# Designing a Minibinder for Plastocyanin

How can a small protein grip a surface made mostly of loops? This site on plastocyanin, a photosynthetic electron carrier, mixes glycines, prolines and other nonpolar residues with acidic ones. A binder must cover the greasy patches without stranding charges away from water.

Target sequence: AQIVKLGGDDGSLAFVPSKISVAAGEAIEFVNNAGFPHNIVFDEDAVPAGVDADAISYDDYLNSKGETVVRKLSTPGVYGVYCEPHAGAGMKMTITVQ

Starting binder: SMSLEEYLELFRELYEDYKKYMKRKGPTVDTFIISMTPYIKYKLGFSEEEQEDMKEFLREKLSQ

In silico complex, binder last:
């Protein structure tokens, strides 16, 4: 499983790491770490064709350290992801599914 | 070192982007300040007293 922290250990508003490559169907564990609230939104304009970004997003806020959201992405391609409250401050990531 | 006016300019820009991203969730100055408290604390490095002063200032200025 690939682990992605929501918020850096220093409190930075970031996905850590902010770029990952995973196999199709590999579990991605988003772990709420620091600087919350956070959510996990897949950008409808930056997902592979046929992928329903809203369906794979986690729209609710994560407000406690350690809360975990798991996603498995089956369609190969590049996925853009952001945290809605913090996207303007740069909290975005890229997932490449092979 | 940034002046209060420079901080206000920074947070006005961040608030405009926040409103754009959060458009469908009814963004308010209060929800923005809550979401940006970690930025004030960790990125800007404010003490607890400075954090509360900045939040109060922003609440007043961004509500205009």
């Amino acid at each position: 499983a690939q682990i992605v922290k929501l918020g850096g250990d220093d409190g930075s508003l970031a996905f850590v790491p902010s770029k990952i490559s995973v196999a199709a169907g590999e579990a991605i564990e988003f772990v709420n770490n620091a600087g919350f609230p956070h959510n996990i939104v897949f950008d409808e304009d930056a997902v592979p064709a046929g992928v329903d970004a809203d369906a794979i997003s986690y729209d609710d806020y994560l407000n406690s350290k350690g809360e975990t959201v798991v996603r498995k992405l089956s369609t190969p391609g590049v996925y853009g992801v952001y945290c809605e409250p913090h996207a303007g401050a740069g909290m975005k990531m890229t997932i490449t599914v092979q | 070192s940034m002046s209060l006016e420079e901080y206000l300019e920074l947070f006005r820009e961040l608030y405009e982007d926040y409103k754009k991203y959060m458009k469908r969730k009814g963004p308010t100055v209060d929800t923005f300040i809550i979401s940006m408290t970690p930025y004030i604390k960790y990125k800007l490095g404010f003490s607890e007293e400075e954090q509360e002063d900045m939040k109060e200032f922003l609440r007043e200025k961004l509500s205009q």

All structures and binding outcomes here are computer predictions, not measurements. Each candidate makes swaps in the running best, initially the starting binder.

## The two contact helices

Say we engineer in leucine 14 to tyrosine, methionine 22 to alanine, lysine 25 to glycine and isoleucine 34 to glutamate. Gain, loss, or no real change in binding?

Prediction: A large loss, with no reliable docking. Removing Lys25's salt bridges to target Asp59 and Glu84, and Met22's packing against target Glu84 and Pro85, may both contribute.

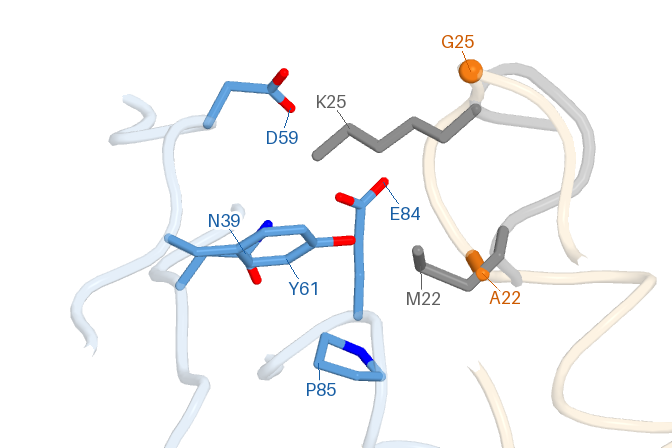
Lysine 25 to glycine and methionine 22 to alanine, overlaid on the earlier pose (old gray, new orange), near target Asp59, Glu84 and Pro85 (blue). Only one of the repeated predictions is pictured each time, with dashes for its possible hydrogen bonds; the text goes by what most predictions agree on, which may be fewer bonds.

Does binding improve with glutamate 9 to alanine, serine 35 to alanine, methionine 36 to phenylalanine and tyrosine 42 to tryptophan?

Prediction: Yes, and this becomes the running best. Where Met36 only grazes target His86 and Ala89, Phe36 rests against both and Leu13. Ala35 keeps the backbone hydrogen bond to target His86 and adds contact with Pro37, while Trp42 still meets target Gly11. Burying more nonpolar surface plausibly helps, though no swap is tested alone.

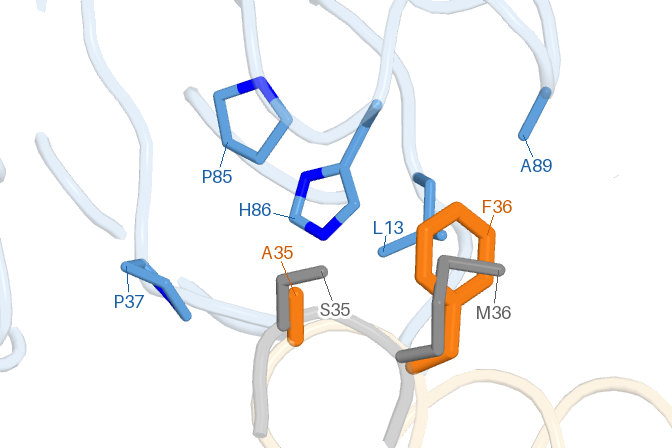
Methionine 36 to phenylalanine and serine 35 to alanine, near target Leu13, Pro37 and His86.

How do tyrosine 21 to aspartate, methionine 22 to leucine, alanine 35 to serine and phenylalanine 36 to asparagine affect recognition?

Prediction: Recognition suffers badly, and no convincing complex forms. Small polar groups probably cannot replace Phe36's ring or that of Tyr21, which lies against target Tyr82, Ala87 and Gly88.

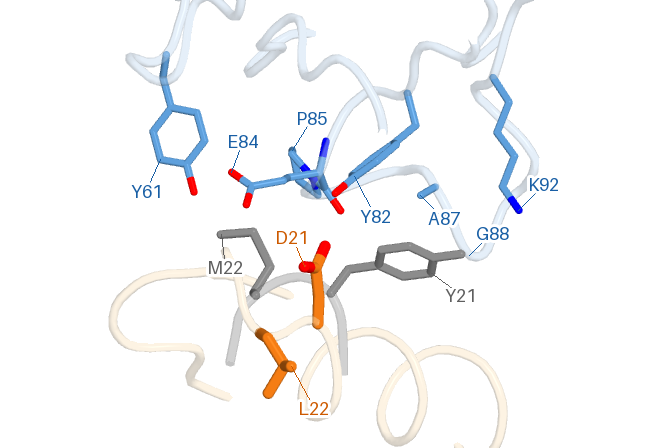
Tyrosine 21 to aspartate and methionine 22 to leucine, overlaid near target Tyr82 and Pro85.

If the running best acquires just tyrosine 21 to glutamate and methionine 22 to leucine, which way does binding move?

Prediction: Sharply downward, leaving the placement uncertain. Glutamate could in principle pair with target Lys92, Tyr21's hydrogen-bond partner, but offers no ring. Branched leucine may also fit poorly where Met22 meets target Tyr61, Glu84 and Pro85.

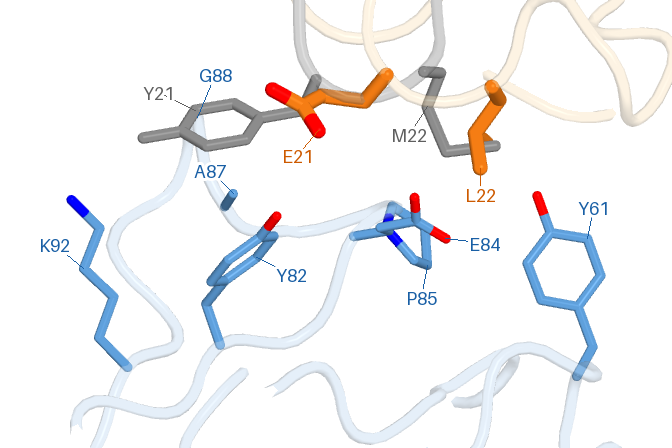
Tyrosine 21 to glutamate and methionine 22 to leucine, near target Tyr61, Tyr82 and Lys92.

## The connecting loop and its neighbours

Say we introduce tyrosine 21 to glutamine, methionine 22 to isoleucine, lysine 25 to glutamate and phenylalanine 36 to tyrosine. Gain, loss, or no change?

Prediction: A heavy loss, without a dependable pose. Among several possible causes, Glu25 brings negative charge toward target Asp59 and Glu84, and Tyr36 adds a hydroxyl to a largely nonpolar contact.

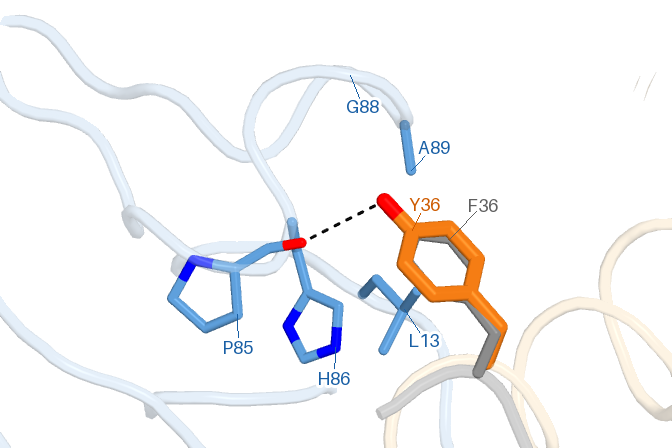
Phenylalanine 36 to tyrosine, near target Leu13, His86 and Ala89.

Is binding better with tyrosine 18 to leucine, arginine 24 to lysine, lysine 25 to asparagine and phenylalanine 36 to glutamate?

Prediction: No, it declines steeply, and the binder cannot be placed reliably. Likely costs include losing Tyr18's ring against target Pro85, Lys25's charge and Phe36's packing.

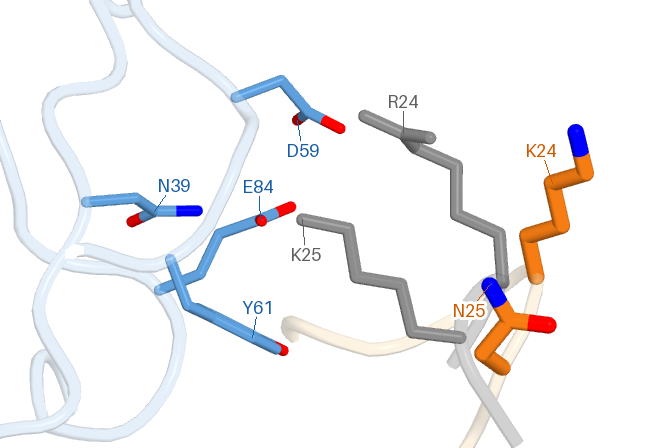
Lysine 25 to asparagine and arginine 24 to lysine, overlaid near target Asp59 and Glu84.

What happens to recognition with aspartate 17 to tryptophan, tyrosine 21 to phenylalanine, arginine 24 to valine and phenylalanine 36 to serine?

Prediction: It suffers greatly, with no clear docking. Phe21 lacks the hydroxyl for target Lys92, Ser36 lacks a ring, and Trp17 might crowd target Gly88.

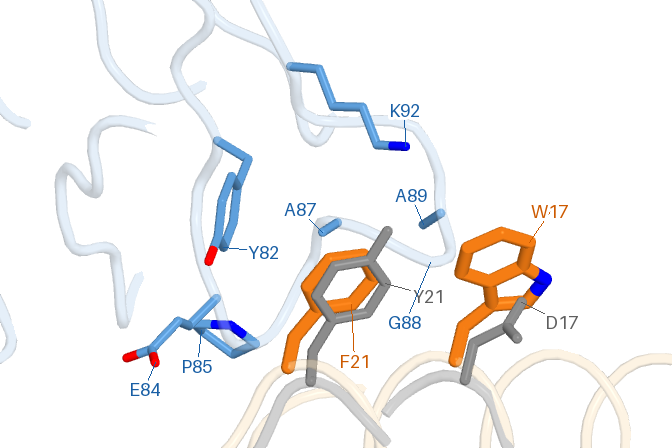
Tyrosine 21 to phenylalanine and aspartate 17 to tryptophan, overlaid near target Gly88 and Lys92.

Given lysine 25 to glycine and alanine 35 to asparagine, where does binding go?

Prediction: Far downward, with no trustworthy pose. Glycine cannot form Lys25's salt bridges, and asparagine may be too bulky beside target Pro37.

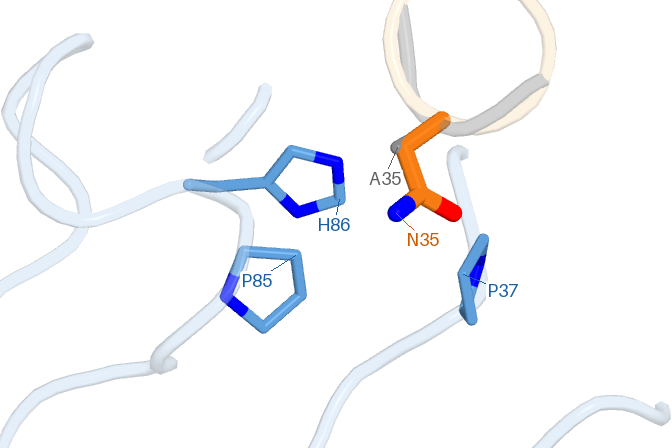
Alanine 35 to asparagine, overlaid near target Pro37 and His86.

## The scaffold and the interface rim

Say we make isoleucine 40 to methionine and glutamate 56 to alanine. Gain, loss, or no change?

Prediction: A gain, and both swaps join the running best. Neither position steadily touches the target, so direct contacts do not explain it. Elsewhere, Trp42 gains target Ser12 and Leu13, while Phe36 loses that leucine and Tyr21 loses its hydrogen bond to target Lys92. The helices may be settling differently.

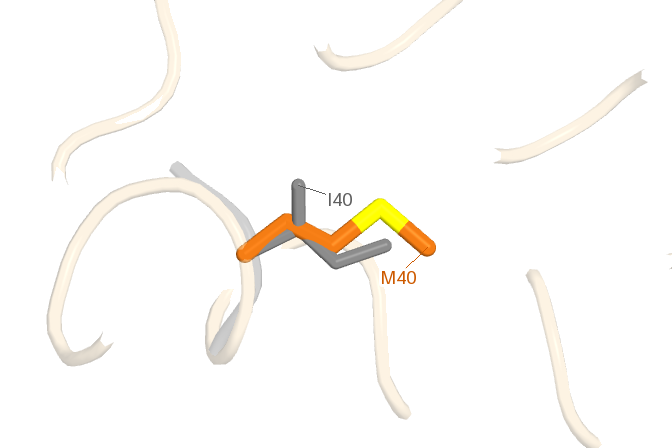
Isoleucine 40 to methionine, with no target residue close enough to draw.

Does the version with alanine 9 to lysine and tryptophan 42 to tyrosine bind better than the running best?

Prediction: No, binding declines. Trp42 spans target Asp10, Gly11, Ser12 and Leu13, whereas tyrosine reaches only the first two, although Phe36 regains target Leu13. Binder position 9 makes no steady contact, so the smaller ring is the likelier cause.

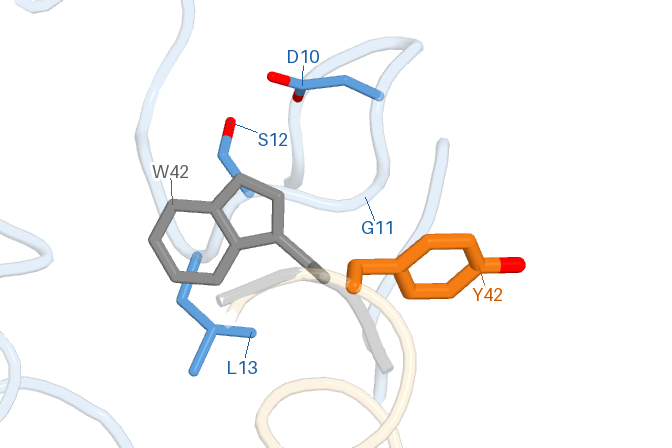
Tryptophan 42 to tyrosine, beside target Asp10 through Leu13.

How does recognition respond to leucine 14 to isoleucine, aspartate 17 to asparagine, methionine 22 to tryptophan and proline 38 to glutamine?

Prediction: It suffers severely, and no credible complex emerges. All four positions touch the target, including Leu14 at target Ala89 and Pro38 at target Gly35. Tryptophan may overfill the space that flexible Met22 occupies.

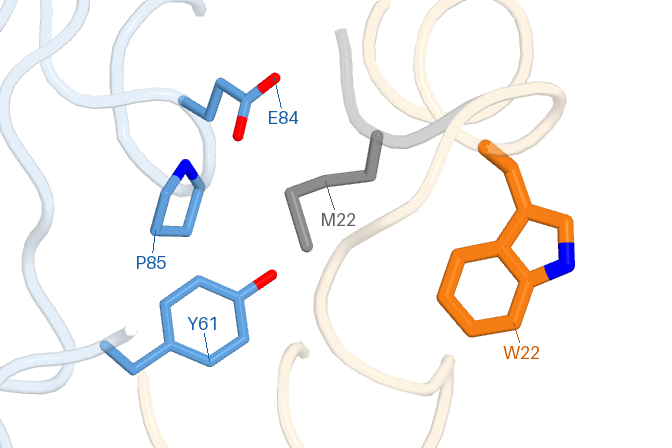
Methionine 22 to tryptophan, overlaid near target Tyr61, Glu84 and Pro85.

If the running best acquires glutamate 16 to alanine, isoleucine 34 to methionine, tryptophan 42 to tyrosine and lysine 55 to methionine, which way does binding move?

Prediction: Downward. Of these positions, only 42 steadily touches the target, and tyrosine again gives up target Ser12 and Leu13, which suggests that ring size matters.

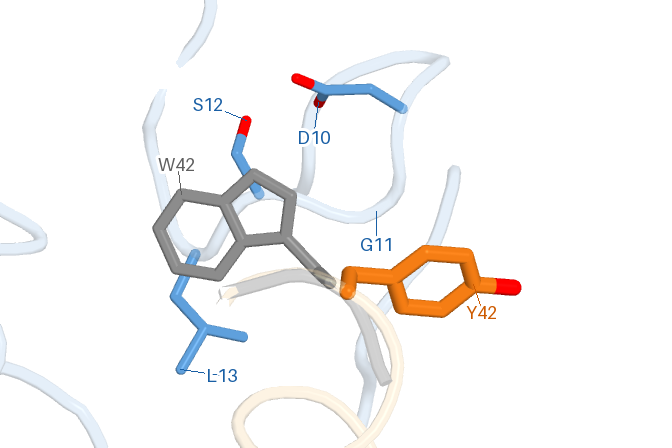
Tryptophan 42 to tyrosine, with target Asp10, Gly11, Ser12 and Leu13.

## The acidic patch and the glycine contacts

Say we try lysine 25 to proline and proline 38 to serine. Gain, loss, or no change?

Prediction: A large loss, with the docking unresolved. Pro25 carries no charge and may distort the binder's loop, while Ser38 may cover target Gly35 less well.

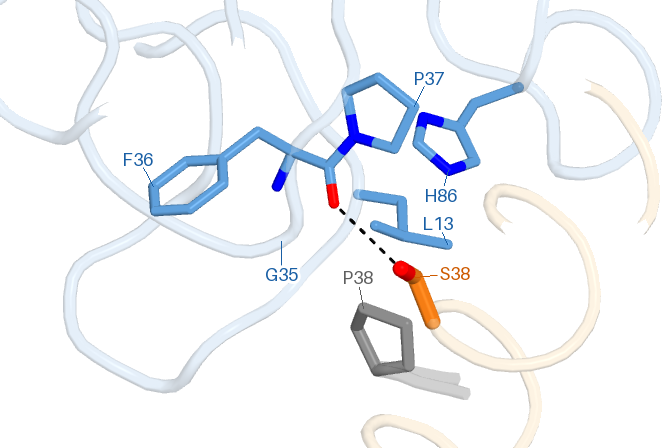
Proline 38 to serine, near target Gly35, Phe36 and Pro37.

Do aspartate 17 to serine and lysine 25 to arginine improve binding?

Prediction: No, it falls sharply. Arg25 keeps the hydrogen bond to target Asp59's backbone and the salt bridge to Glu84, and adds packing on Tyr61, but loses the Asp59 salt bridge. Ser17 only skims target Gly88, Ala35 loses target Pro37, and Trp42 loses target Leu13. Positive charge alone seems insufficient to preserve the fit.

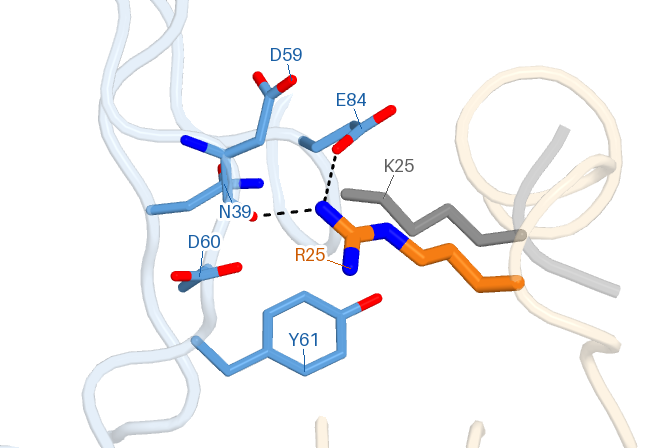
Lysine 25 to arginine, near target Asp59, Tyr61 and Glu84.

What do lysine 25 to glycine and tryptophan 42 to tyrosine do to recognition?

Prediction: It suffers greatly, with no reliable pose. Earlier candidates that revert to Tyr42 stay docked and lose less, so the missing Lys25 salt bridges probably account for the extra damage.

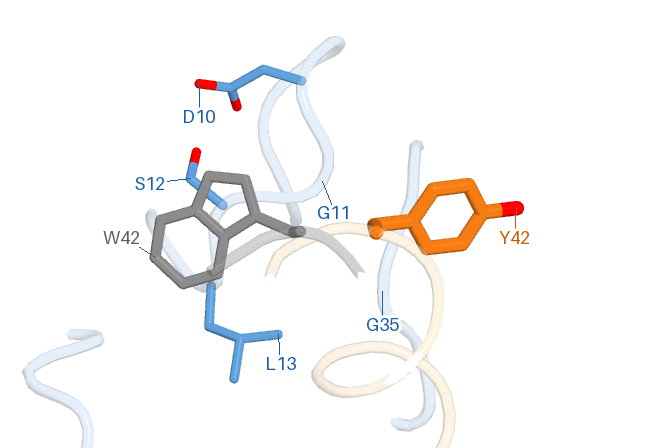
Tryptophan 42 to tyrosine, near target Asp10 through Leu13 and Gly35.

With aspartate 17 to serine and tryptophan 42 to tyrosine, which direction does binding take?

Prediction: Downward. Contact with target Gly88 thins, and Tyr42 misses target Ser12 and Leu13. Ser17 accompanies a smaller loss here than alongside Arg25, which implicates arginine in that steeper fall.

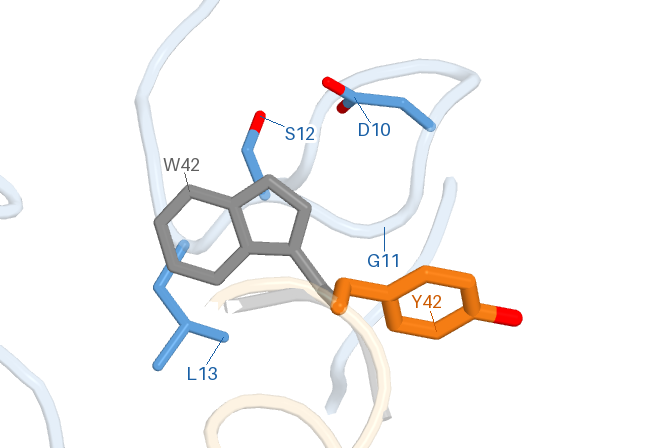
Tryptophan 42 to tyrosine, facing target Asp10 through Leu13.

## The whole interface

The overall best, predicted to bind far better than the start, carries Ala9, Ala35, Phe36, Met40, Trp42 and Ala56.

Its sequence: SMSLEEYLALFRELYEDYKKYMKRKGPTVDTFIIAFTPYMKWKLGFSEEEQEDMKAFLREKLSQ

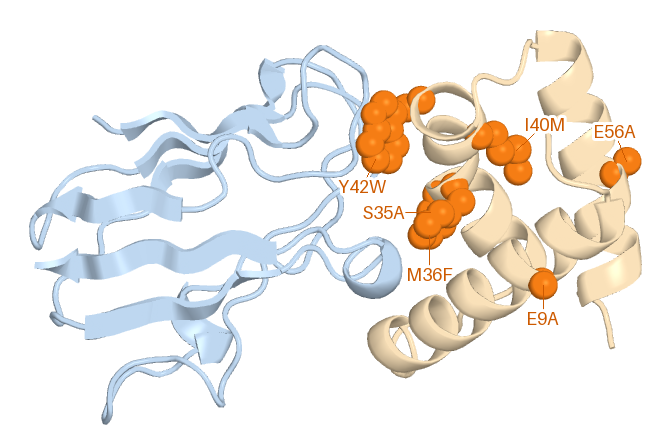
The final complex, with the target pale blue, the binder pale orange and changed side chains as orange spheres.

The predictions favor lysine at binder position 25, bridging target Asp59 and Glu84, and a broad tryptophan ring at 42, covering target Asp10 through Leu13. They also favor aromatic Tyr21 against target Tyr82, Ala87 and Gly88, flexible Met22 against target Tyr61, Glu84 and Pro85, and small Ala35 with nonpolar Phe36 around target His86. Binder Leu14, Asp17, Tyr18, Pro38 and Tyr39 complete the surface, and the Met40 and Ala56 pair appears to help indirectly.

Because the swaps come in groups, these preferences are inferences. They argue against replacing Lys25, even with arginine, shrinking Trp42, reshaping Met22, or trading the rings at 21 and 36 for small polar or acidic side chains.